The site on this NYN domain-containing protein poses a problem of mixed chemistry: an exposed, largely hydrophobic helix face lies among acidic and basic side chains. A binder has to cover the nonpolar surface while compensating any polar groups it cuts off from water.

Target sequence: MELNSKERKKVALFIDCENISHKLIDDIMERLSDVGEVCVKKAYGDWRNNGIKNWEEGLIKYSIEPIHIITGNRNGDGGSAGKNSSDIKITIDVINTLHSGTMECIALATSDSDFAPLAQEIRAKGIPAIGFGEKKTREDFRKAFTNFEEIGVADKPNSQLYKDKNLIKLLRNAVESTSGDDGKSLVSRVGLWIKNNYLKAASSCGQDSWGDVFKALPDYFEISYSGVNNSVMSVQYRKK

Starting design, a 68-residue minibinder: MDEDIREMESDPEGRESVEEWQRILKENGEPYRQSDDPRDREAYRLMYRYALALILRKFRRRIRRRRQ

In silico complex, binder last:
Amino acid sequence: MELNSKERKKVALFIDCENISHKLIDDIMERLSDVGEVCVKKAYGDWRNNGIKNWEEGLIKYSIEPIHIITGNRNGDGGSAGKNSSDIKITIDVINTLHSGTMECIALATSDSDFAPLAQEIRAKGIPAIGFGEKKTREDFRKAFTNFEEIGVADKPNSQLYKDKNLIKLLRNAVESTSGDDGKSLVSRVGLWIKNNYLKAASSCGQDSWGDVFKALPDYFEISYSGVNNSVMSVQYRKK
Amino acid sequence: MDEDIREMESDPEGRESVEEWQRILKENGEPYRQSDDPRDREAYRLMYRYALALILRKFRRRIRRRRQ
Repeated sequence: MELNSKERKKVALFIDCENISHKLIDDIMERLSDVGEVCVKKAYGDWRNNGIKNWEEGLIKYSIEPIHIITGNRNGDGGSAGKNSSDIKITIDVINTLHSGTMECIALATSDSDFAPLAQEIRAKGIPAIGFGEKKTREDFRKAFTNFEEIGVADKPNSQLYKDKNLIKLLRNAVESTSGDDGKSLVSRVGLWIKNNYLKAASSCGQDSWGDVFKALPDYFEISYSGVNNSVMSVQYRKK
Repeated sequence: MDEDIREMESDPEGRESVEEWQRILKENGEPYRQSDDPRDREAYRLMYRYALALILRKFRRRIRRRRQ
């Protein structure tokens, strides 16, 4: 839930560079800027690794603090030493941040489902937990977060949107919560309502806008246009 | 838990994970462990438990894959 007007949520972001692509940093930051002010920004990786070095441009662009993780080198031990260093350090740093009491939202950018208990602990402290991940994630991992954003996904096919009963219920609630006497809601108001109540953007559904999501669900939602040159989009839930 | 640590220490990679966890926890958690404030000591216990549980889950998954 977003506090309106002059108060912006203070957000802490923790990025597991071993388990999420550097190419997604712009998307992560854009989505978080709609949530609040990202005051703490930490990225974890072995910065001597060429793949991890690709993060450097994004870290500079967004003033993200690099946390250097020494991955153990092994001579004859197979190179497994230090594989868990970033996971351990992230866990400790998140708990330290929770203990400080200064942040109002914590975001974890990782595809590693082993962080589910940590996400549950963040929420147990009364703080929203936002997850960002690249792949379809098991539902139990997603449910550990207040909101989980799958990033790097292209548009969802229409058939996938129709199968997502939870999304359709959310959209119905949003439309009904913002509707006027005629049962119609401005799509811009619906979008704001969803962001404020669920910390969710249309891109999490693989669409560029909530208008596009509604256009993809004509059996459930009726779209109408008004204003100059039909520039104002409204939506109404179709009762059967 | 001592049994979980012993389980990991029975394997060379598991032993390295435990040593790494202990090192990072000491470098980052020691002031909280030694604090007179019980809230700081509670933060340390959470750091200890959640980080250990995480590496244990990863260890067990790795062992299962290796046996295949």

The binder meets the target with its second and third helices. All structures and binding outcomes here are computed predictions, with no measurements behind them. Each step alters the template, meaning the best design so far.

## Step 1: R23Q

Binder Arg23, in helix 2, only grazes target Ser85. With R23Q in place, predicted binding rises. Gln23 makes no lasting contact with the target, so the contacts do not explain the gain. The change enters the template.

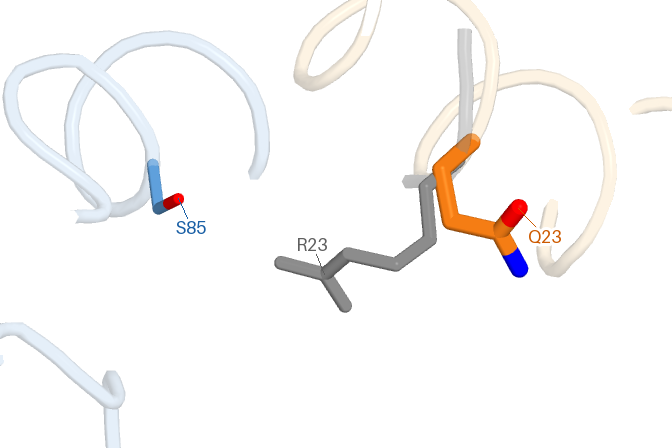
R23Q near target Ser85, with the old side chain gray, the new one orange and target residues blue. Dashes in these pictures mark polar contacts in a single prediction; the text counts only contacts that most of the models share.

## Step 2: R62E

Binder Arg62, in helix 3, brushes target Lys83. Consider R62E, which is predicted to leave binding about the same. Glu62 finds no steady partner, suggesting that charge matters little here. The template keeps Arg62.

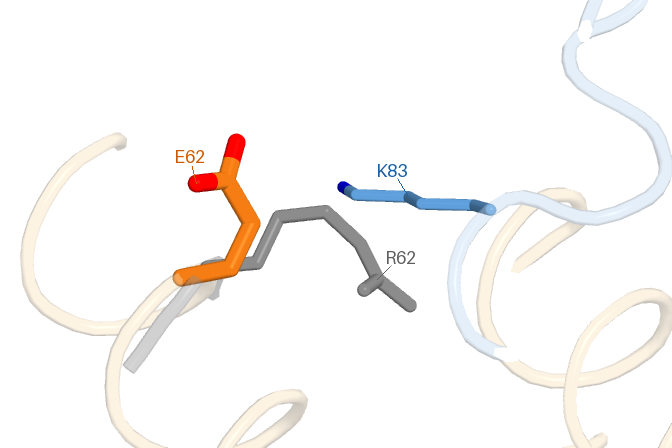
R62E near target Lys83.

## Step 3: I55S

Binder Ile55, in helix 3, rests against target Asn84 and Ile88. The I55S variant's predicted affinity sinks far below the template's. Ser55 scarcely reaches Asn84. Binder Leu54 and Arg57 lose target Phe115 and Pro117, respectively, although binder Ala51 picks up Ile88. Serine is probably too small and polar to cover this patch. Ile55 stays.

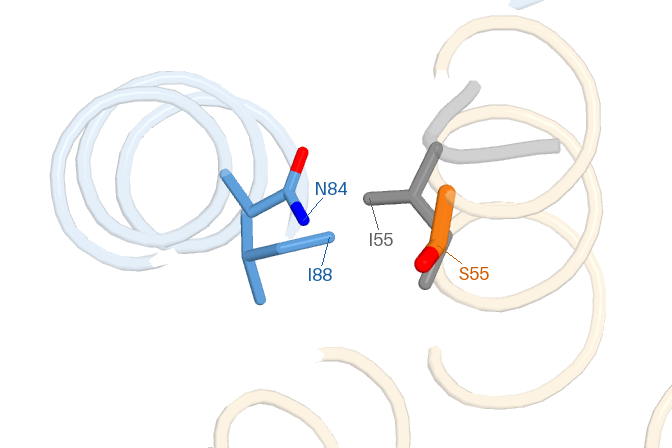
I55S with target Asn84 and Ile88.

## Step 4: R62P

Proline replaces binder Arg62, which lies just within reach of target Lys83. The binder with R62P is expected to bind far less avidly than the template. Pro62 has no stable target contact, but neither does the tolerated glutamate. The likely cause is disruption of helix 3, since proline cannot donate a backbone hydrogen bond. The change is dropped.

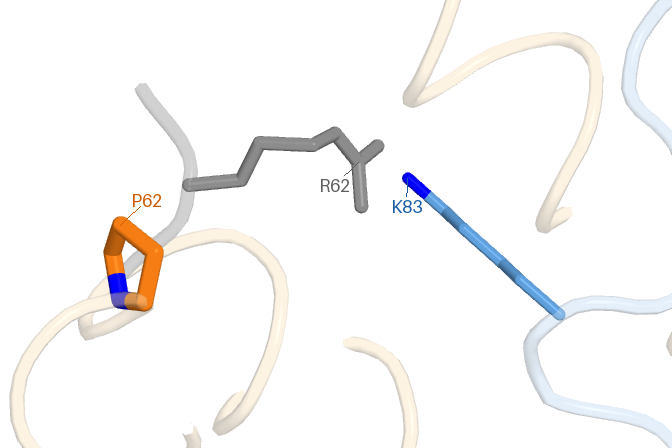
R62P near target Lys83.

## Step 5: K58Y

Binder Lys58, in helix 3, forms salt bridges with target Asp87, Asp112 and Asp114. With K58Y in place, predicted binding falls sharply. The variant cannot be placed reliably on the target, so its contacts are unknown. A bulky, neutral ring presumably cannot replace a positive charge among clustered carboxylates. Lys58 stays.

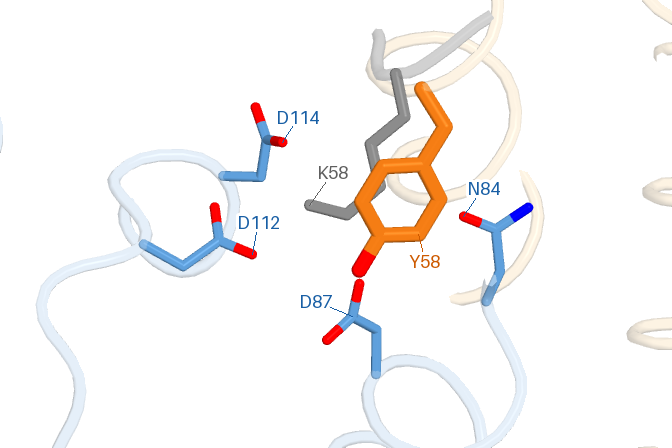
K58Y, laid onto the template's pose, with target Asn84, Asp87, Asp112 and Asp114.

## Step 6: L25W

Binder Leu25, in helix 2, lightly touches target Ile92. Consider L25W, which worsens modelled binding. Trp25 lies against target Ile88 and Ile92, and some packing appears elsewhere, but hydrogen bonds are lost from binder Ser17 to target Asn84 and from binder Asp40 to target His99. The large ring may shift the binder away from these polar partners. Leu25 stays.

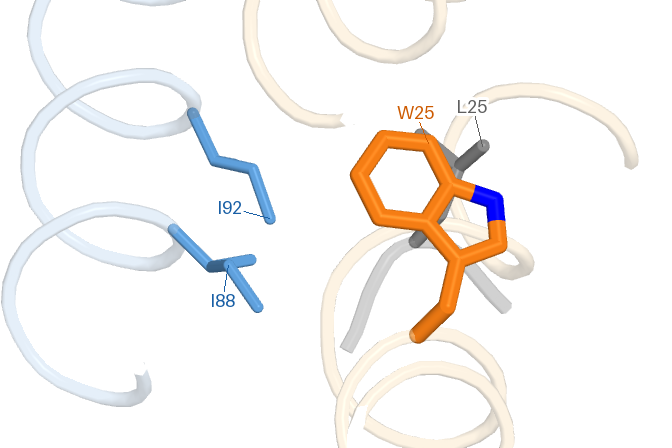
L25W with target Ile88 and Ile92.

## Step 7: E20D and K58P

Binder Glu20, in helix 2, hydrogen-bonds to the backbone of target Asn84 and Ser85 and to the Ser85 side chain, while binder Lys58 pairs with the aspartate cluster. The double variant's computed affinity drops far below the template's. Asp20 makes only glancing contacts, and Pro58 touches target Asp114 without any salt bridge. Shorter reach, lost charge and a distorted helix could all contribute, and this step cannot separate them. Neither change is kept.

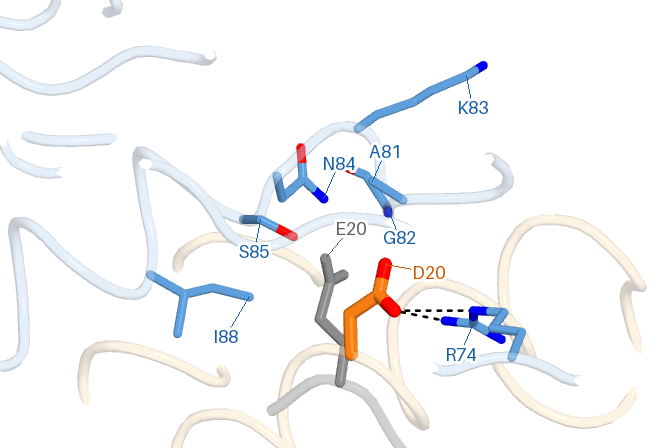
E20D with target Ala81, Gly82, Asn84, Ser85 and Ile88.

## Step 8: S17D

Binder Ser17, in helix 2, hydrogen-bonds to target Asn84. The binder with S17D is expected to bind more avidly than the template. Asp17 keeps that bond and adds a salt bridge to target Lys83, which probably accounts for the gain. The change joins R23Q in the template.

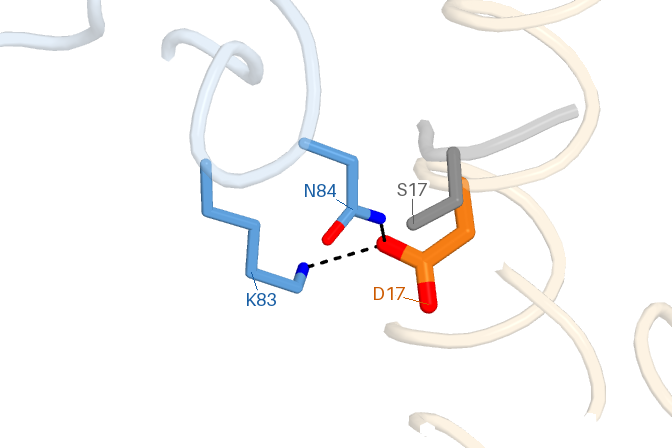
S17D with target Lys83 and Asn84.

## Step 9: Y50T and L54I

In helix 3, binder Tyr50 lies against target Ile95 and Pro117 and hydrogen-bonds to Glu121, while binder Leu54 meets target Asp87 and Phe115. With Y50T and L54I in place, predicted binding rises.

Thr50 gives up Glu121 but adds target Thr91 and Leu118, and Ile54 adds target Asp114 and Pro117. Binder Leu25, Ala51 and Ala53 now pack against target Ile92, Thr91 and Pro117, respectively. A smaller residue at 50 may let the helix settle closer, though neither change is tested alone. Both enter the template.

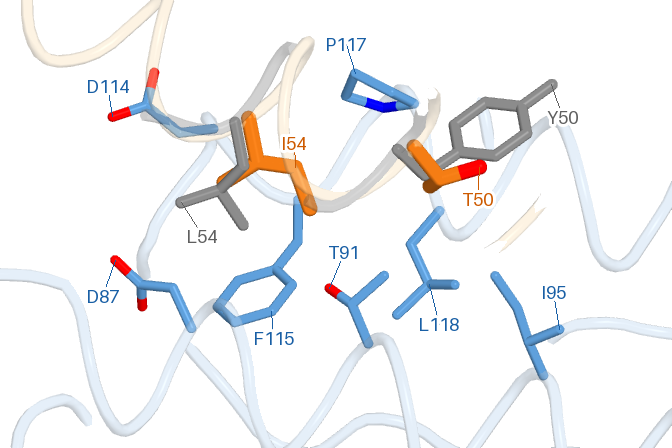
Y50T and L54I with target Asp87, Thr91, Ile95, Asp114, Phe115, Pro117 and Leu118.

## Step 10: I24V and A43I

Binder Ile24, in helix 2, contacts target Ser85 and Ile88, and binder Ala43, in helix 3, sits against target His99. Consider I24V with A43I, a pair predicted to worsen binding greatly. Val24 retains only Ile88, Ile43 still meets His99, and binder Ala51 loses target Thr91. Crowding at His99 is plausible, but the effect of each change is unresolved. Both are dropped.

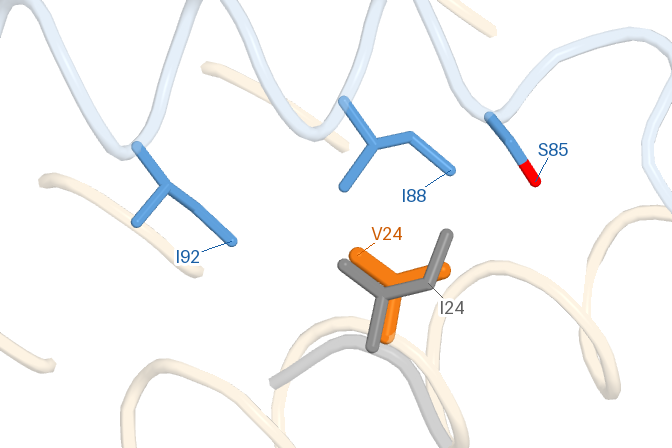
I24V with target Ser85, Ile88 and Ile92.

## Step 11: T50M

Binder Thr50 nestles among target Thr91, Ile95, Pro117 and Leu118. The T50M variant's predicted affinity falls far below the template's. Met50 reaches target Glu121 but loses Thr91 and Leu118. Binder Ala51 also leaves Thr91, and binder Ala53 and Ile54 leave Pro117, as though the longer side chain props the helix away. Thr50 stays.

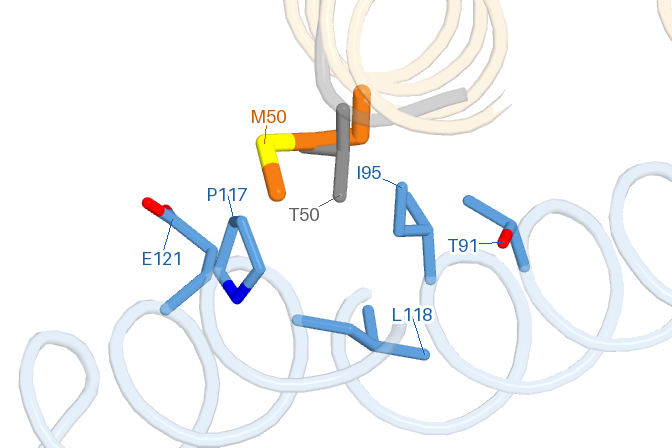
T50M with target Thr91, Ile95, Pro117, Leu118 and Glu121.

## Step 12: L46E

Binder Leu46, in helix 3, touches target Ile95 and Glu121. The binder with L46E is expected to bind about as avidly as the template. Glu46 keeps both contacts and forms a salt bridge with target Lys125, but repulsion from Glu121 may cancel the benefit. Leu46 stays.

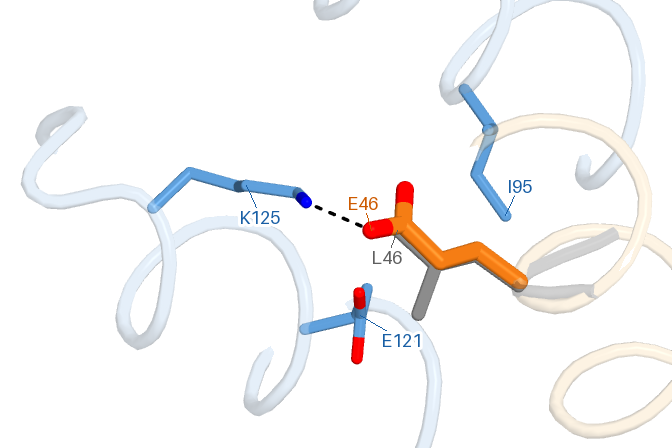
L46E with target Ile95, Glu121 and Lys125.

## Step 13: T50W

Tryptophan replaces binder Thr50 amid target Thr91, Ile95, Pro117 and Leu118. With T50W in place, modelled binding falls steeply. Trp50 hydrogen-bonds to target Glu121 but loses Thr91 and Leu118, and binder Ala53 and Ile54 again part from Pro117. As with methionine, bulk seems to prevent a close fit. The template keeps Thr50.

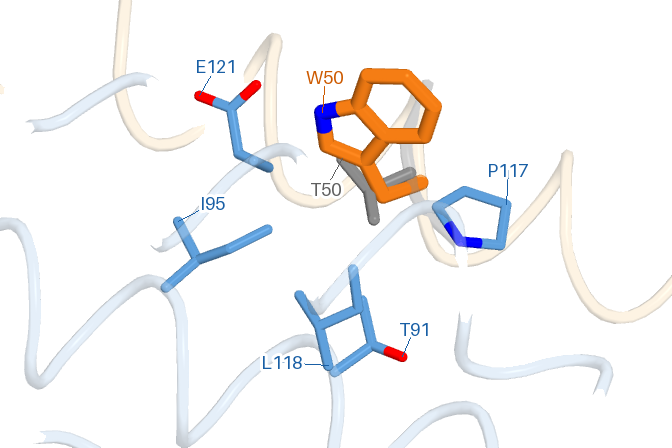
T50W with target Thr91, Ile95, Pro117, Leu118 and Glu121.

## Step 14: R41Q and L46E

Binder Arg41, in helix 3, has no regular target partner, while binder Leu46 meets target Ile95 and Glu121. Consider R41Q with L46E, which leaves predicted binding about level. Gln41 also stays clear of the target, and Glu46 again pairs with target Lys125 close to Glu121, probably repeating the earlier trade-off. Neither change is kept.

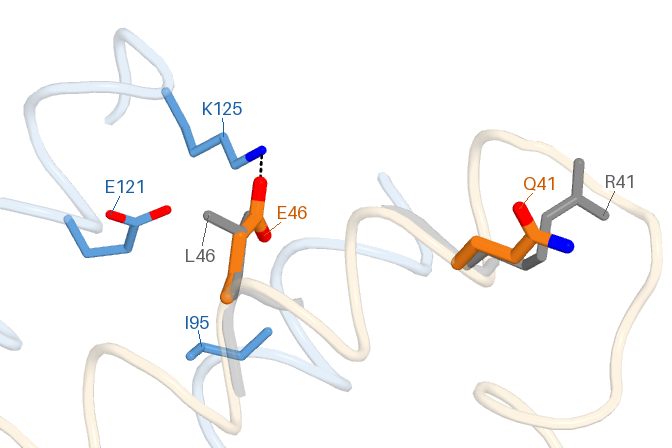
L46E and R41Q, with target Ile95, Glu121 and Lys125.

## Step 15: R61K

Binder Arg61, in helix 3, forms a salt bridge with target Asp114. The R61K variant's computed affinity stays roughly level with the template's. Lys61 keeps the bridge, lies against Asp114 and hydrogen-bonds to target Ser113. Either positive side chain appears to serve. Arg61 stays.

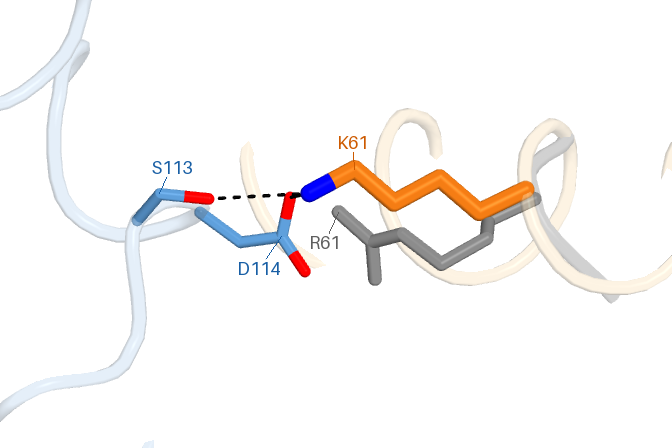
R61K with target Ser113 and Asp114.

## Step 16: I24V and I55V

Binder Ile24 and Ile55 both cover target Ile88, and also touch target Ser85 and Asn84, respectively. The binder with I24V and I55V is expected to bind about as avidly as the template. Val55 keeps both partners and Val24 keeps only Ile88. Binder Trp21 loses Ile88, while binder Glu20 gains a hydrogen bond to the backbone of target Lys83.

Valine apparently preserves the nonpolar cover at 55 that serine loses. Tolerance of I24V here also points to A43I as the likelier problem in step 10, though that change is never isolated. The template is unchanged.

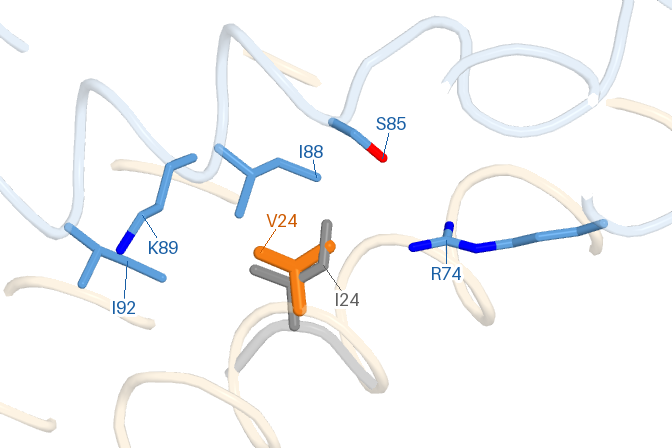
I24V with target Ser85, Ile88, Lys89 and Ile92.

## The final design

The best design carries S17D, R23Q, Y50T and L54I. It is predicted to bind far better than the starting design, and its interface is modelled with confidence.

Final sequence: MDEDIREMESDPEGREDVEEWQQILKENGEPYRQSDDPRDREAYRLMYRTALAIILRKFRRRIRRRRQ

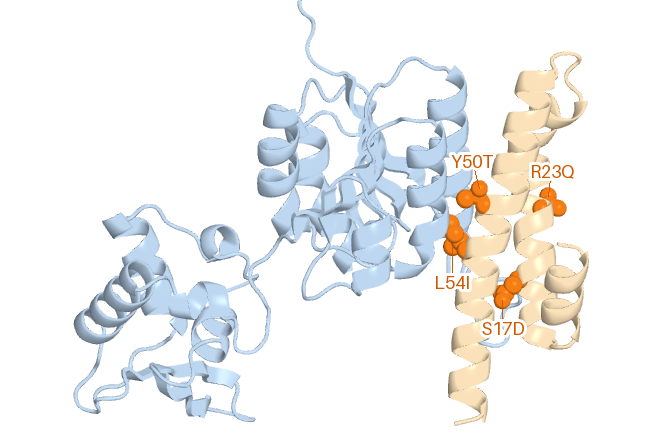
The final complex, with the target pale blue, the binder pale orange and side chains that differ from the start as orange spheres.

## What the target wants

The predictions favor nonpolar cover over target Ile88, Ile92 and Ile95, supplied by binder Trp21, Ile24, Leu25, Met47 and Ile55, with valines tolerated together at 24 and 55. They favor compact threonine at binder position 50, alongside Ile54, where helix 3 approaches target Thr91 and Pro117.

Around this core, they favor matched polar groups. Binder Lys58 faces the target's aspartate cluster, supported by Arg57 and either arginine or lysine at 61. Binder Asp17 pairs with target Lys83, and binder Glu20 reaches the nearby target backbone. Glutamate at binder position 46 or 62 brings no clear gain.

The predictions disfavor bulky replacements at binder positions 25 and 50, and possibly 43, along with serine at 55, loss of the lysine at 58 and proline within helix 3.